# Design review: a nanobody against a bacterial RidA family protein

Target, a bacterial RidA family protein: MADKTSINPFNWHFADDQGVLVTAPSSWLFVSGQTAMSDDGEPQHPGDLRAQVELTLANVHRVLEAAGMTLSDVVQLNTHVTDVAAFQAGAGEVLDRAFAAASVSPPGVLSQVSALGHPDLLVEIDAIAVR

Starting nanobody, numbered sequentially along the chain: QVQLVQSGGGLVQAGGSLRLSCAASVRTFSDYAMGWYRQAPGKQRELVADIWPLGLKLYADSGKGRFTISRDNAKNTVYLQMNRLKPEDTAVYYCHAYLYGDSIEEAWGQGTQVTVSS

Structure prediction before any mutation:
Amino acid sequence: MADKTSINPFNWHFADDQGVLVTAPSSWLFVSGQTAMSDDGEPQHPGDLRAQVELTLANVHRVLEAAGMTLSDVVQLNTHVTDVAAFQAGAGEVLDRAFAAASVSPPGVLSQVSALGHPDLLVEIDAIAVR
Amino acid sequence: QVQLVQSGGGLVQAGGSLRLSCAASVRTFSDYAMGWYRQAPGKQRELVADIWPLGLKLYADSGKGRFTISRDNAKNTVYLQMNRLKPEDTAVYYCHAYLYGDSIEEAWGQGTQVTVSS
Repeated sequence: MADKTSINPFNWHFADDQGVLVTAPSSWLFVSGQTAMSDDGEPQHPGDLRAQVELTLANVHRVLEAAGMTLSDVVQLNTHVTDVAAFQAGAGEVLDRAFAAASVSPPGVLSQVSALGHPDLLVEIDAIAVR
Repeated sequence: QVQLVQSGGGLVQAGGSLRLSCAASVRTFSDYAMGWYRQAPGKQRELVADIWPLGLKLYADSGKGRFTISRDNAKNTVYLQMNRLKPEDTAVYYCHAYLYGDSIEEAWGQGTQVTVSS
């Protein structure tokens, strides 16, 4: 099991750690950008950012579980949305609660993009996890 | 304001089981994320389990594999099934309701004592 240490030499008053130092990892998992797609690759919940965040996180969680990992193993999380204001108005709380339940605060970015891989997709999340 | 009424706590021997219930007084229960928290004496309240509107379930490590959260949207009720209870599970358990979106609503149940004897 890797040793993971939260690194916060300063605090911007966000939920994220400023950094996470990983020592002696055994395994690395690079989670490809997940979106609100069904198993058949069909976009779900058009126009519903909160539902898309929930499904996207469920897809990240499934990839983690397939590798024998959990949300608590995530050391970086990057979130890409088509509307940052809409995400920060409430849909982002889905992620905050999930990682609070896992007792981790992974560093990462939140960015607004002009488009994702399909016009109905509103959010995409990638992650790095370690053990 | 959402009102949450809990039931199902009590005293149980180690290795036993309890099921906690929490009924909500809202029209739009299916839109709420529902959860269970617990607080042992001298400790901060901590998340035990969440269940979200689309069915995603999240568990804290302390109860993972032993606790199961579920919801019945027709009855506006969330449940926590606790199996293989240990003395360290002794705490007051709180039901929690949270509505994400433009208007954030949050409510807590009254708390129910769970005591696990060795």

All structures and binding effects here were computed, and would need confirming by experiment.

## 1. Leu54→Thr

Against the starting design, the first incumbent, the Leu54→Thr mutant lost on predicted affinity. The nanobody's Leu54, in CDR2, had rested against target His45, Ala51 and Glu54, with a backbone hydrogen bond to Glu54. The mutant could not be placed with confidence, perhaps because the shorter, more polar threonine covered that patch poorly.

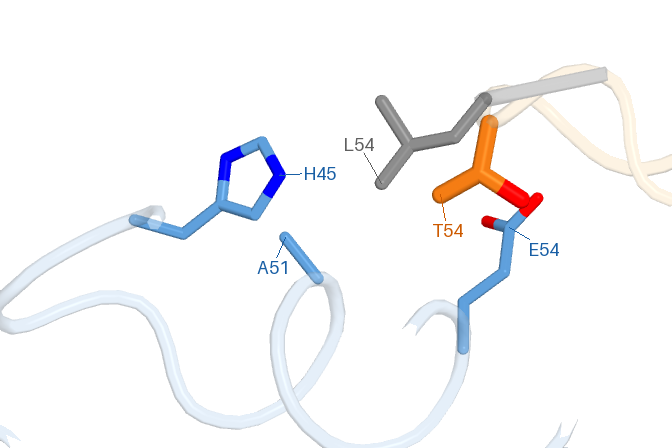
Leu54→Thr laid onto the earlier pose near target His45, Ala51 and Glu54, with the old side chain gray, the new one orange and target residues blue. In every panel, a dashed line is a polar contact in that particular model; only those that persist from model to model count as bonds in the text.

## 2. Pro53→Lys

The predicted binding outcome for Pro53→Lys, relative to the incumbent, was a loss. This CDR2 proline had only grazed target Glu54, and the mutant gave no reliable pose. Proline restricts the backbone, so its value may have lain in shaping the loop.

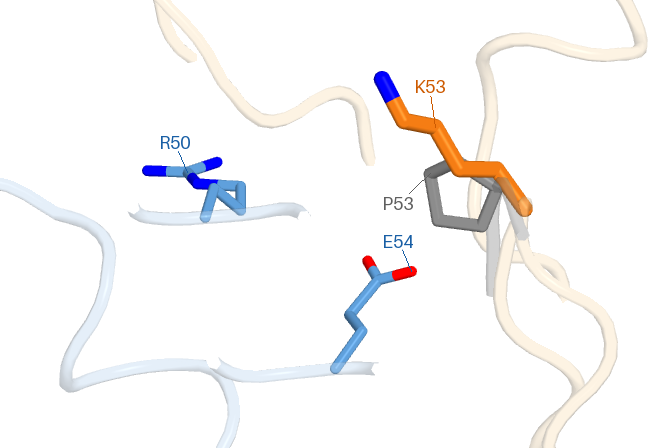
Pro53→Lys with target Arg50 and Glu54.

## 3. Asp31→Arg and Gly55→Ala

With Asp31→Arg and Gly55→Ala, the nanobody was expected to bind less tightly than the incumbent. Asp31 in CDR1 had brushed target Arg50, while the backbone of Gly55 in CDR2 had hydrogen-bonded to target Glu54. No dependable pose emerged. Repulsion between arginines or strain in the loop could have been responsible, but the pair could not be separated.

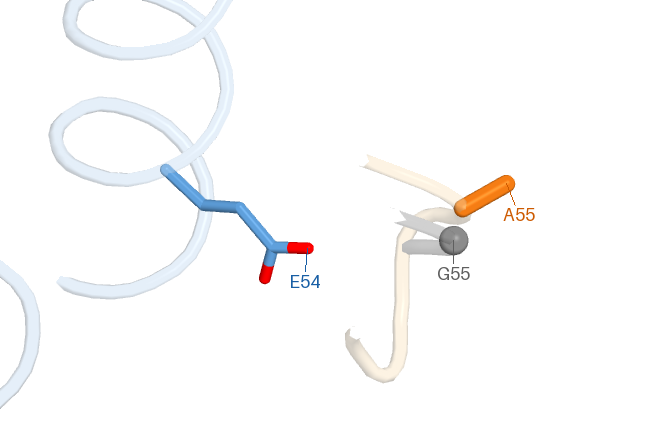
Gly55→Ala with target Glu54.

## 4. Trp52→Tyr and Tyr98→Met

The mutant combining Trp52→Tyr and Tyr98→Met beat the incumbent on predicted affinity, and both substitutions were carried forward. In CDR2, Trp52 had contacted target Glu54, Leu57, Val94 and Ala98, of which tyrosine kept Glu54 and Val94. In CDR3, Tyr98 had lain against target Arg97, which methionine hardly reached.

Elsewhere, the nanobody's Leu58 gained contact with target His61 and Leu71, and its Ile104 with target Glu93, although its Tyr100 lost a hydrogen bond to target Arg97. The smaller side chains may have let neighbouring residues settle closer, but neither substitution could be credited alone.

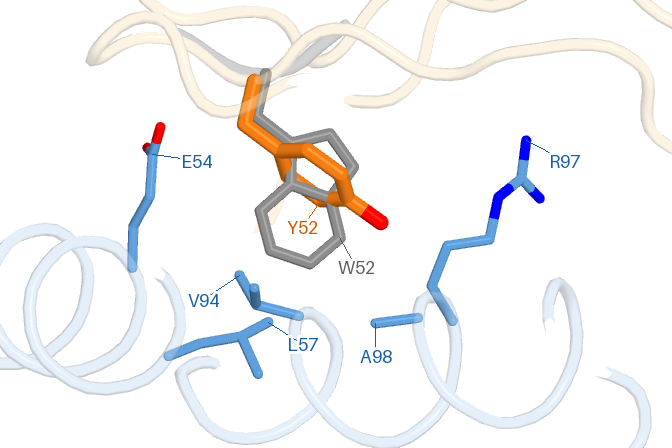
Trp52→Tyr with target Glu54, Leu57, Val94, Arg97 and Ala98.

## 5. His96→Trp

For His96→Trp, the computed outcome against the incumbent was a large loss. This CDR3 histidine had hydrogen-bonded to target Arg97, and the mutant's position on the target was uncertain. The much larger indole probably crowded the space around the arginine.

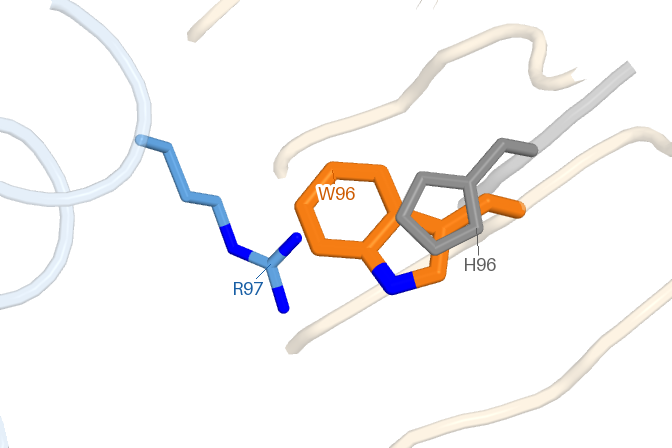
His96→Trp with target Arg97.

## 6. Gly55→Lys

With Gly55→Lys, binding was expected to be far weaker than the incumbent's. The CDR2 glycine had made a backbone hydrogen bond to target Glu54, and despite lysine's complementary charge, no convincing pose formed. Together with the earlier alanine mutant, this suggested a turn that needed glycine's conformational freedom.

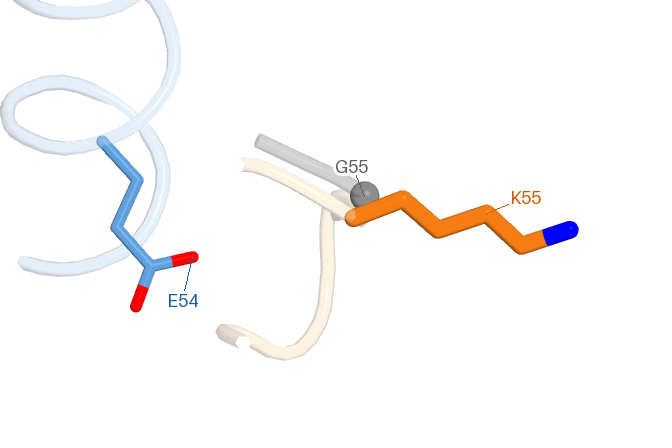
Gly55→Lys with target Glu54.

## 7. Leu58→Ile

The Leu58→Ile mutant roughly tied the incumbent on predicted affinity and was not adopted. Leu58 in CDR2 had touched target His61, Leu71 and Ala98, and isoleucine exchanged His61 for Ala101. The nanobody's Tyr100 regained its hydrogen bond to target Arg97, while its Asp31 lost a backbone hydrogen bond to target Arg50. This largely nonpolar patch seemed to accept either isomer.

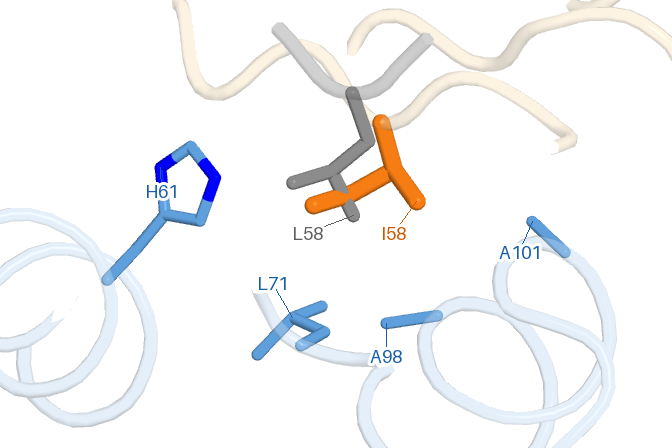
Leu58→Ile with target His61, Leu71, Ala98 and Ala101.

## 8. Thr28→Asn and Tyr100→Arg

Thr28→Asn with Tyr100→Arg brought a large predicted loss in binding against the incumbent. Thr28 in CDR1 had made no lasting contact, whereas Tyr100 in CDR3 had lain across target Arg50, Glu93, Val94 and Arg97. The mutant had no trustworthy pose. Replacing a ring with a positive charge near two arginines was the likelier cause, though it was not tested alone.

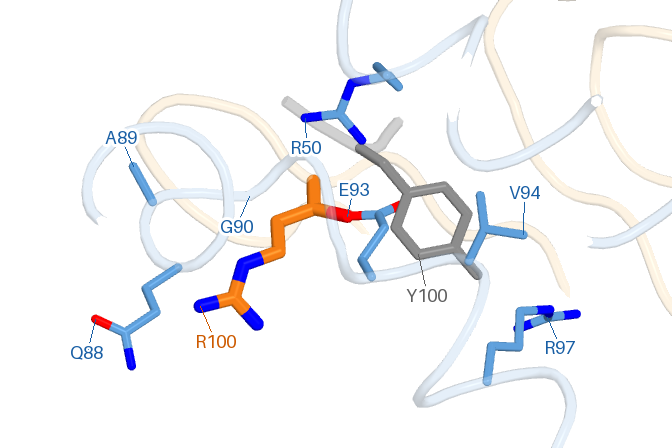
Tyr100→Arg with target Arg50, Glu93, Val94, Arg97 and nearby residues.

## 9. Leu58→Ala

With Leu58→Ala, the nanobody was expected to bind much less tightly than the incumbent. Trimming this CDR2 side chain, which had reached target His61, Leu71 and Ala98, left the complex without a reliable model. Since isoleucine had been tolerated, the position appeared to need nonpolar bulk.

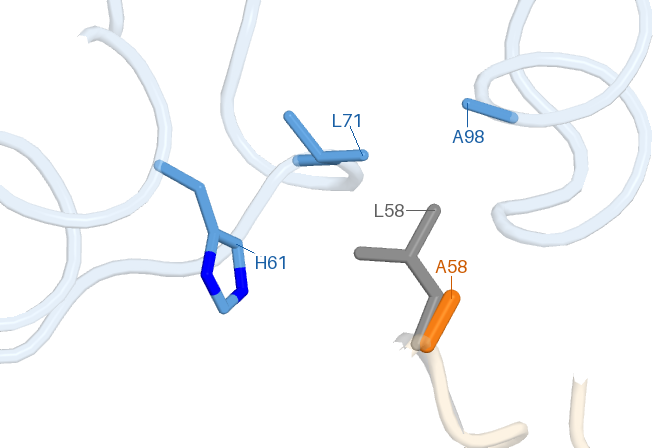
Leu58→Ala laid onto the earlier pose near target His61, Leu71 and Ala98.

## 10. Asp31→Leu

The Asp31→Leu mutant lost heavily to the incumbent on predicted affinity. Asp31 in CDR1 had hydrogen-bonded to target Arg50 through its backbone, and the mutant could not be placed reliably. A backbone bond did not itself explain a side-chain preference, but negative charge may have been useful near the arginine.

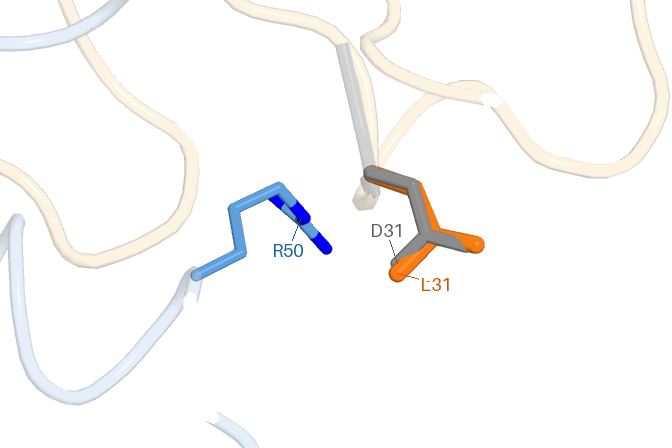
Asp31→Leu laid onto the earlier pose near target Arg50.

## 11. Asp31→Lys

The computed binding outcome for Asp31→Lys was a large loss relative to the incumbent. It reversed the charge of the CDR1 residue whose backbone had engaged target Arg50, and the pose was again uncertain. Since neutral leucine had also fared badly, losing aspartate seemed a better explanation than repulsion alone.

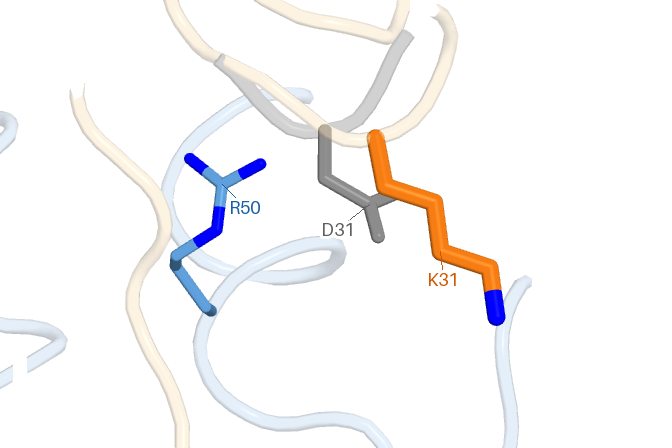
Asp31→Lys with target Arg50.

## 12. Leu54→Ile and Tyr100→Ile

With Leu54→Ile and Tyr100→Ile, binding was expected to be far weaker than the incumbent's. Leu54 in CDR2 had covered target His45, Ala51 and Glu54, and Tyr100 in CDR3 had spanned target Arg50, Glu93, Val94 and Arg97. No credible pose resulted. Both sites stayed hydrophobic, so shape probably mattered at one or both.

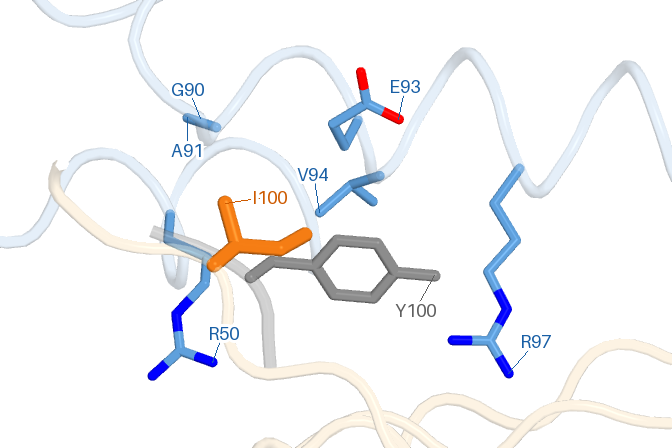
Tyr100→Ile with target Arg50, Glu93, Val94, Arg97 and nearby residues.

## 13. Ala33→Tyr

The Ala33→Tyr mutant won by a wide margin on predicted affinity and replaced the incumbent. Alanine at this CDR1 position had made no consistent contact, whereas tyrosine reached target Arg97. The nanobody's Tyr52 also gained a hydrogen bond to the backbone of target Ala98, and its Tyr100 gained one to target Arg97.

In exchange, the nanobody's Asp31 and His96 lost their hydrogen bonds to target Arg50 and Arg97, respectively, and its Tyr100 left target Val94. Aromatic rings pair well with arginine's flat, charged end, and filling the space beside Arg97 apparently outweighed those losses.

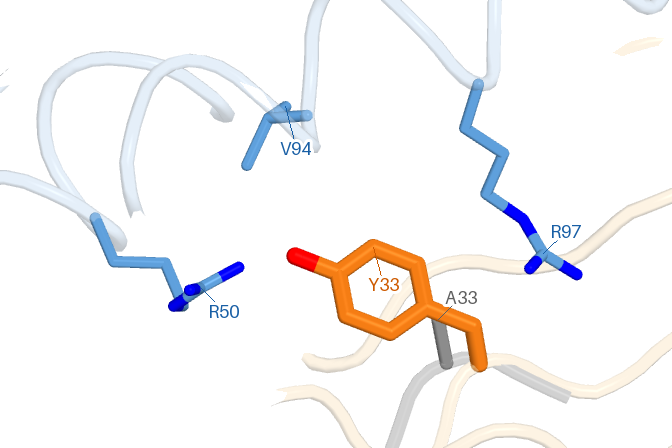
Ala33→Tyr with target Arg50, Val94 and Arg97.

## 14. Leu58→Glu

For Leu58→Glu, the predicted outcome against the incumbent was a large loss. Like leucine, the CDR2 glutamate touched target His61 and Ala98, and it added a hydrogen bond to His61, but it gave up target Leu71. That bond probably could not repay the cost of putting a charge on a nonpolar patch.

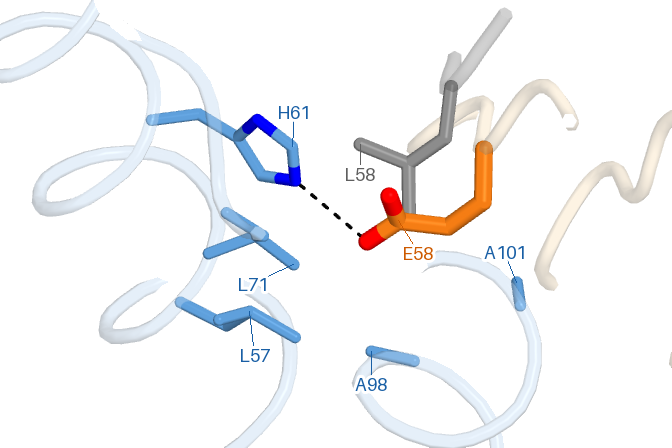
Leu58→Glu with target Leu57, His61, Leu71, Ala98 and Ala101.

## 15. Leu56→Phe

With Leu56→Phe, the nanobody was expected to bind more tightly, and this mutant became the incumbent. The CDR2 phenylalanine retained leucine's contacts with target Glu54, Leu57 and Ala58, along with the backbone hydrogen bond to Glu54, and extended to target His61. The larger ring seemingly covered more of the helix at little cost.

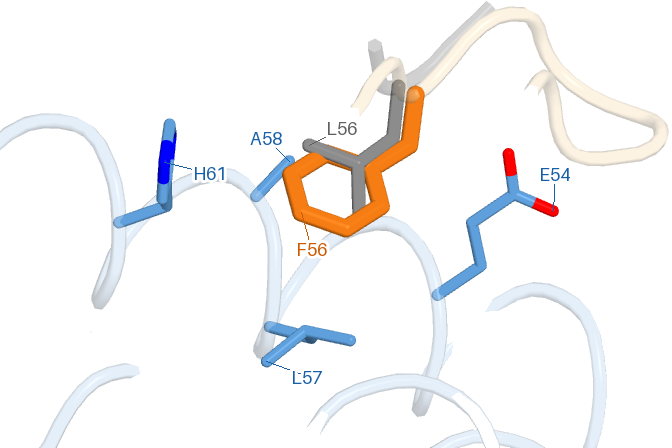
Leu56→Phe with target Glu54, Leu57, Ala58 and His61.

## 16. Tyr33→Trp

Against the incumbent, the Tyr33→Trp mutant lost badly on predicted affinity. The CDR1 tryptophan kept tyrosine's contact with target Arg97 and added target Val94, so the contacts did not explain the result. A site underfilled by alanine may have been overfilled by tryptophan.

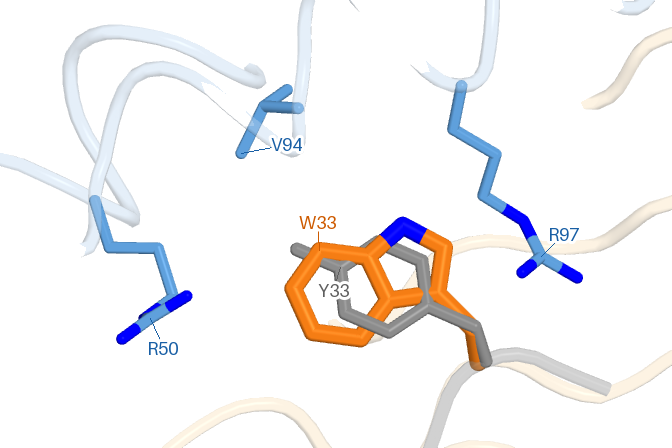
Tyr33→Trp with target Arg50, Val94 and Arg97.

## 17. Tyr52→Phe and Leu54→Val

The computed binding outcome for Tyr52→Phe with Leu54→Val, both in CDR2, was a large loss against the incumbent. Phenylalanine stayed against target Glu54, Val94 and Arg97 and touched Ala98, but lacked tyrosine's hydrogen bonds to the backbone of Val94 and Ala98. Valine kept leucine's contacts with target Ala51 and Glu54 but lost His45.

The nanobody's contacts with target Glu54 also shifted. Tyr33 gained a hydrogen bond to it and Pro53 moved against it, while Gly55 and Phe56 lost their backbone bonds. Either the missing hydroxyl or the shorter side chain could have unsettled the loop.

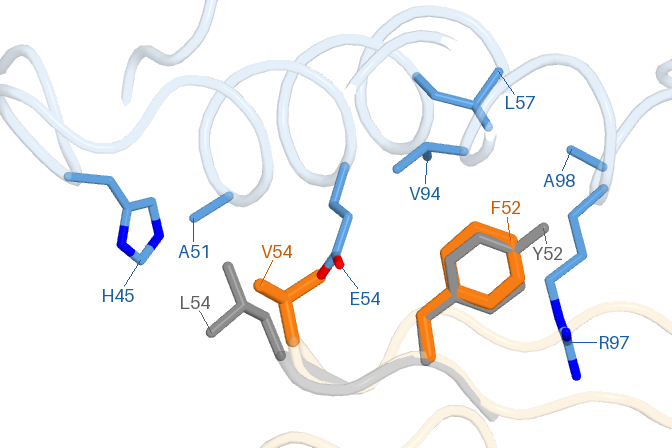
Tyr52→Phe and Leu54→Val with target His45, Ala51, Glu54, Leu57, Val94, Arg97 and Ala98.

## The resulting design

The best design was mutant 15, carrying Ala33→Tyr, Trp52→Tyr, Leu56→Phe and Tyr98→Met. It had a confidently modelled interface and far better predicted binding than the start.

Final sequence: QVQLVQSGGGLVQAGGSLRLSCAASVRTFSDYYMGWYRQAPGKQRELVADIYPLGFKLYADSGKGRFTISRDNAKNTVYLQMNRLKPEDTAVYYCHAMLYGDSIEEAWGQGTQVTVSS

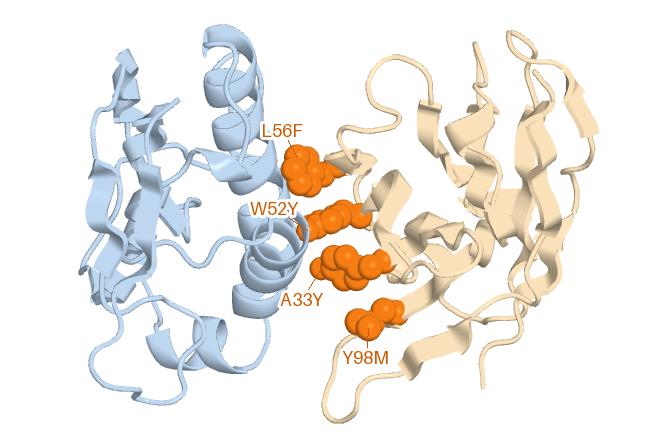
The final complex, with the target pale blue, the nanobody pale orange and side chains that differ from the start as orange spheres.

## What the predictions favored

The interface centred on two helical target residues, Arg97 and Glu54. Arg97 was met by a salt bridge from the nanobody's Asp50, the ring of Tyr33 and a hydrogen bond from Tyr100. Glu54 was held by the CDR2 backbone at Leu54, Gly55 and Phe56. The nanobody's Tyr52 touched both and hydrogen-bonded to the target backbone at Val94 and Ala98.

On the nanobody, the predictions favored tyrosine at 33, phenylalanine at 56, and leucine or isoleucine at 58. They also supported tyrosine at 52 and 100, though only through paired substitutions, and leucine at 54, where every mutant with a β-branched residue lost.

They disfavored tryptophan at 33 or 96, a small or acidic residue at 58, and the tested replacements of Asp31, Pro53 and Gly55. Every mutant that introduced lysine or arginine was predicted to bind more weakly. Added contacts alone did not ensure a predicted gain, which seemed to require a side chain of the right size and polarity for its site.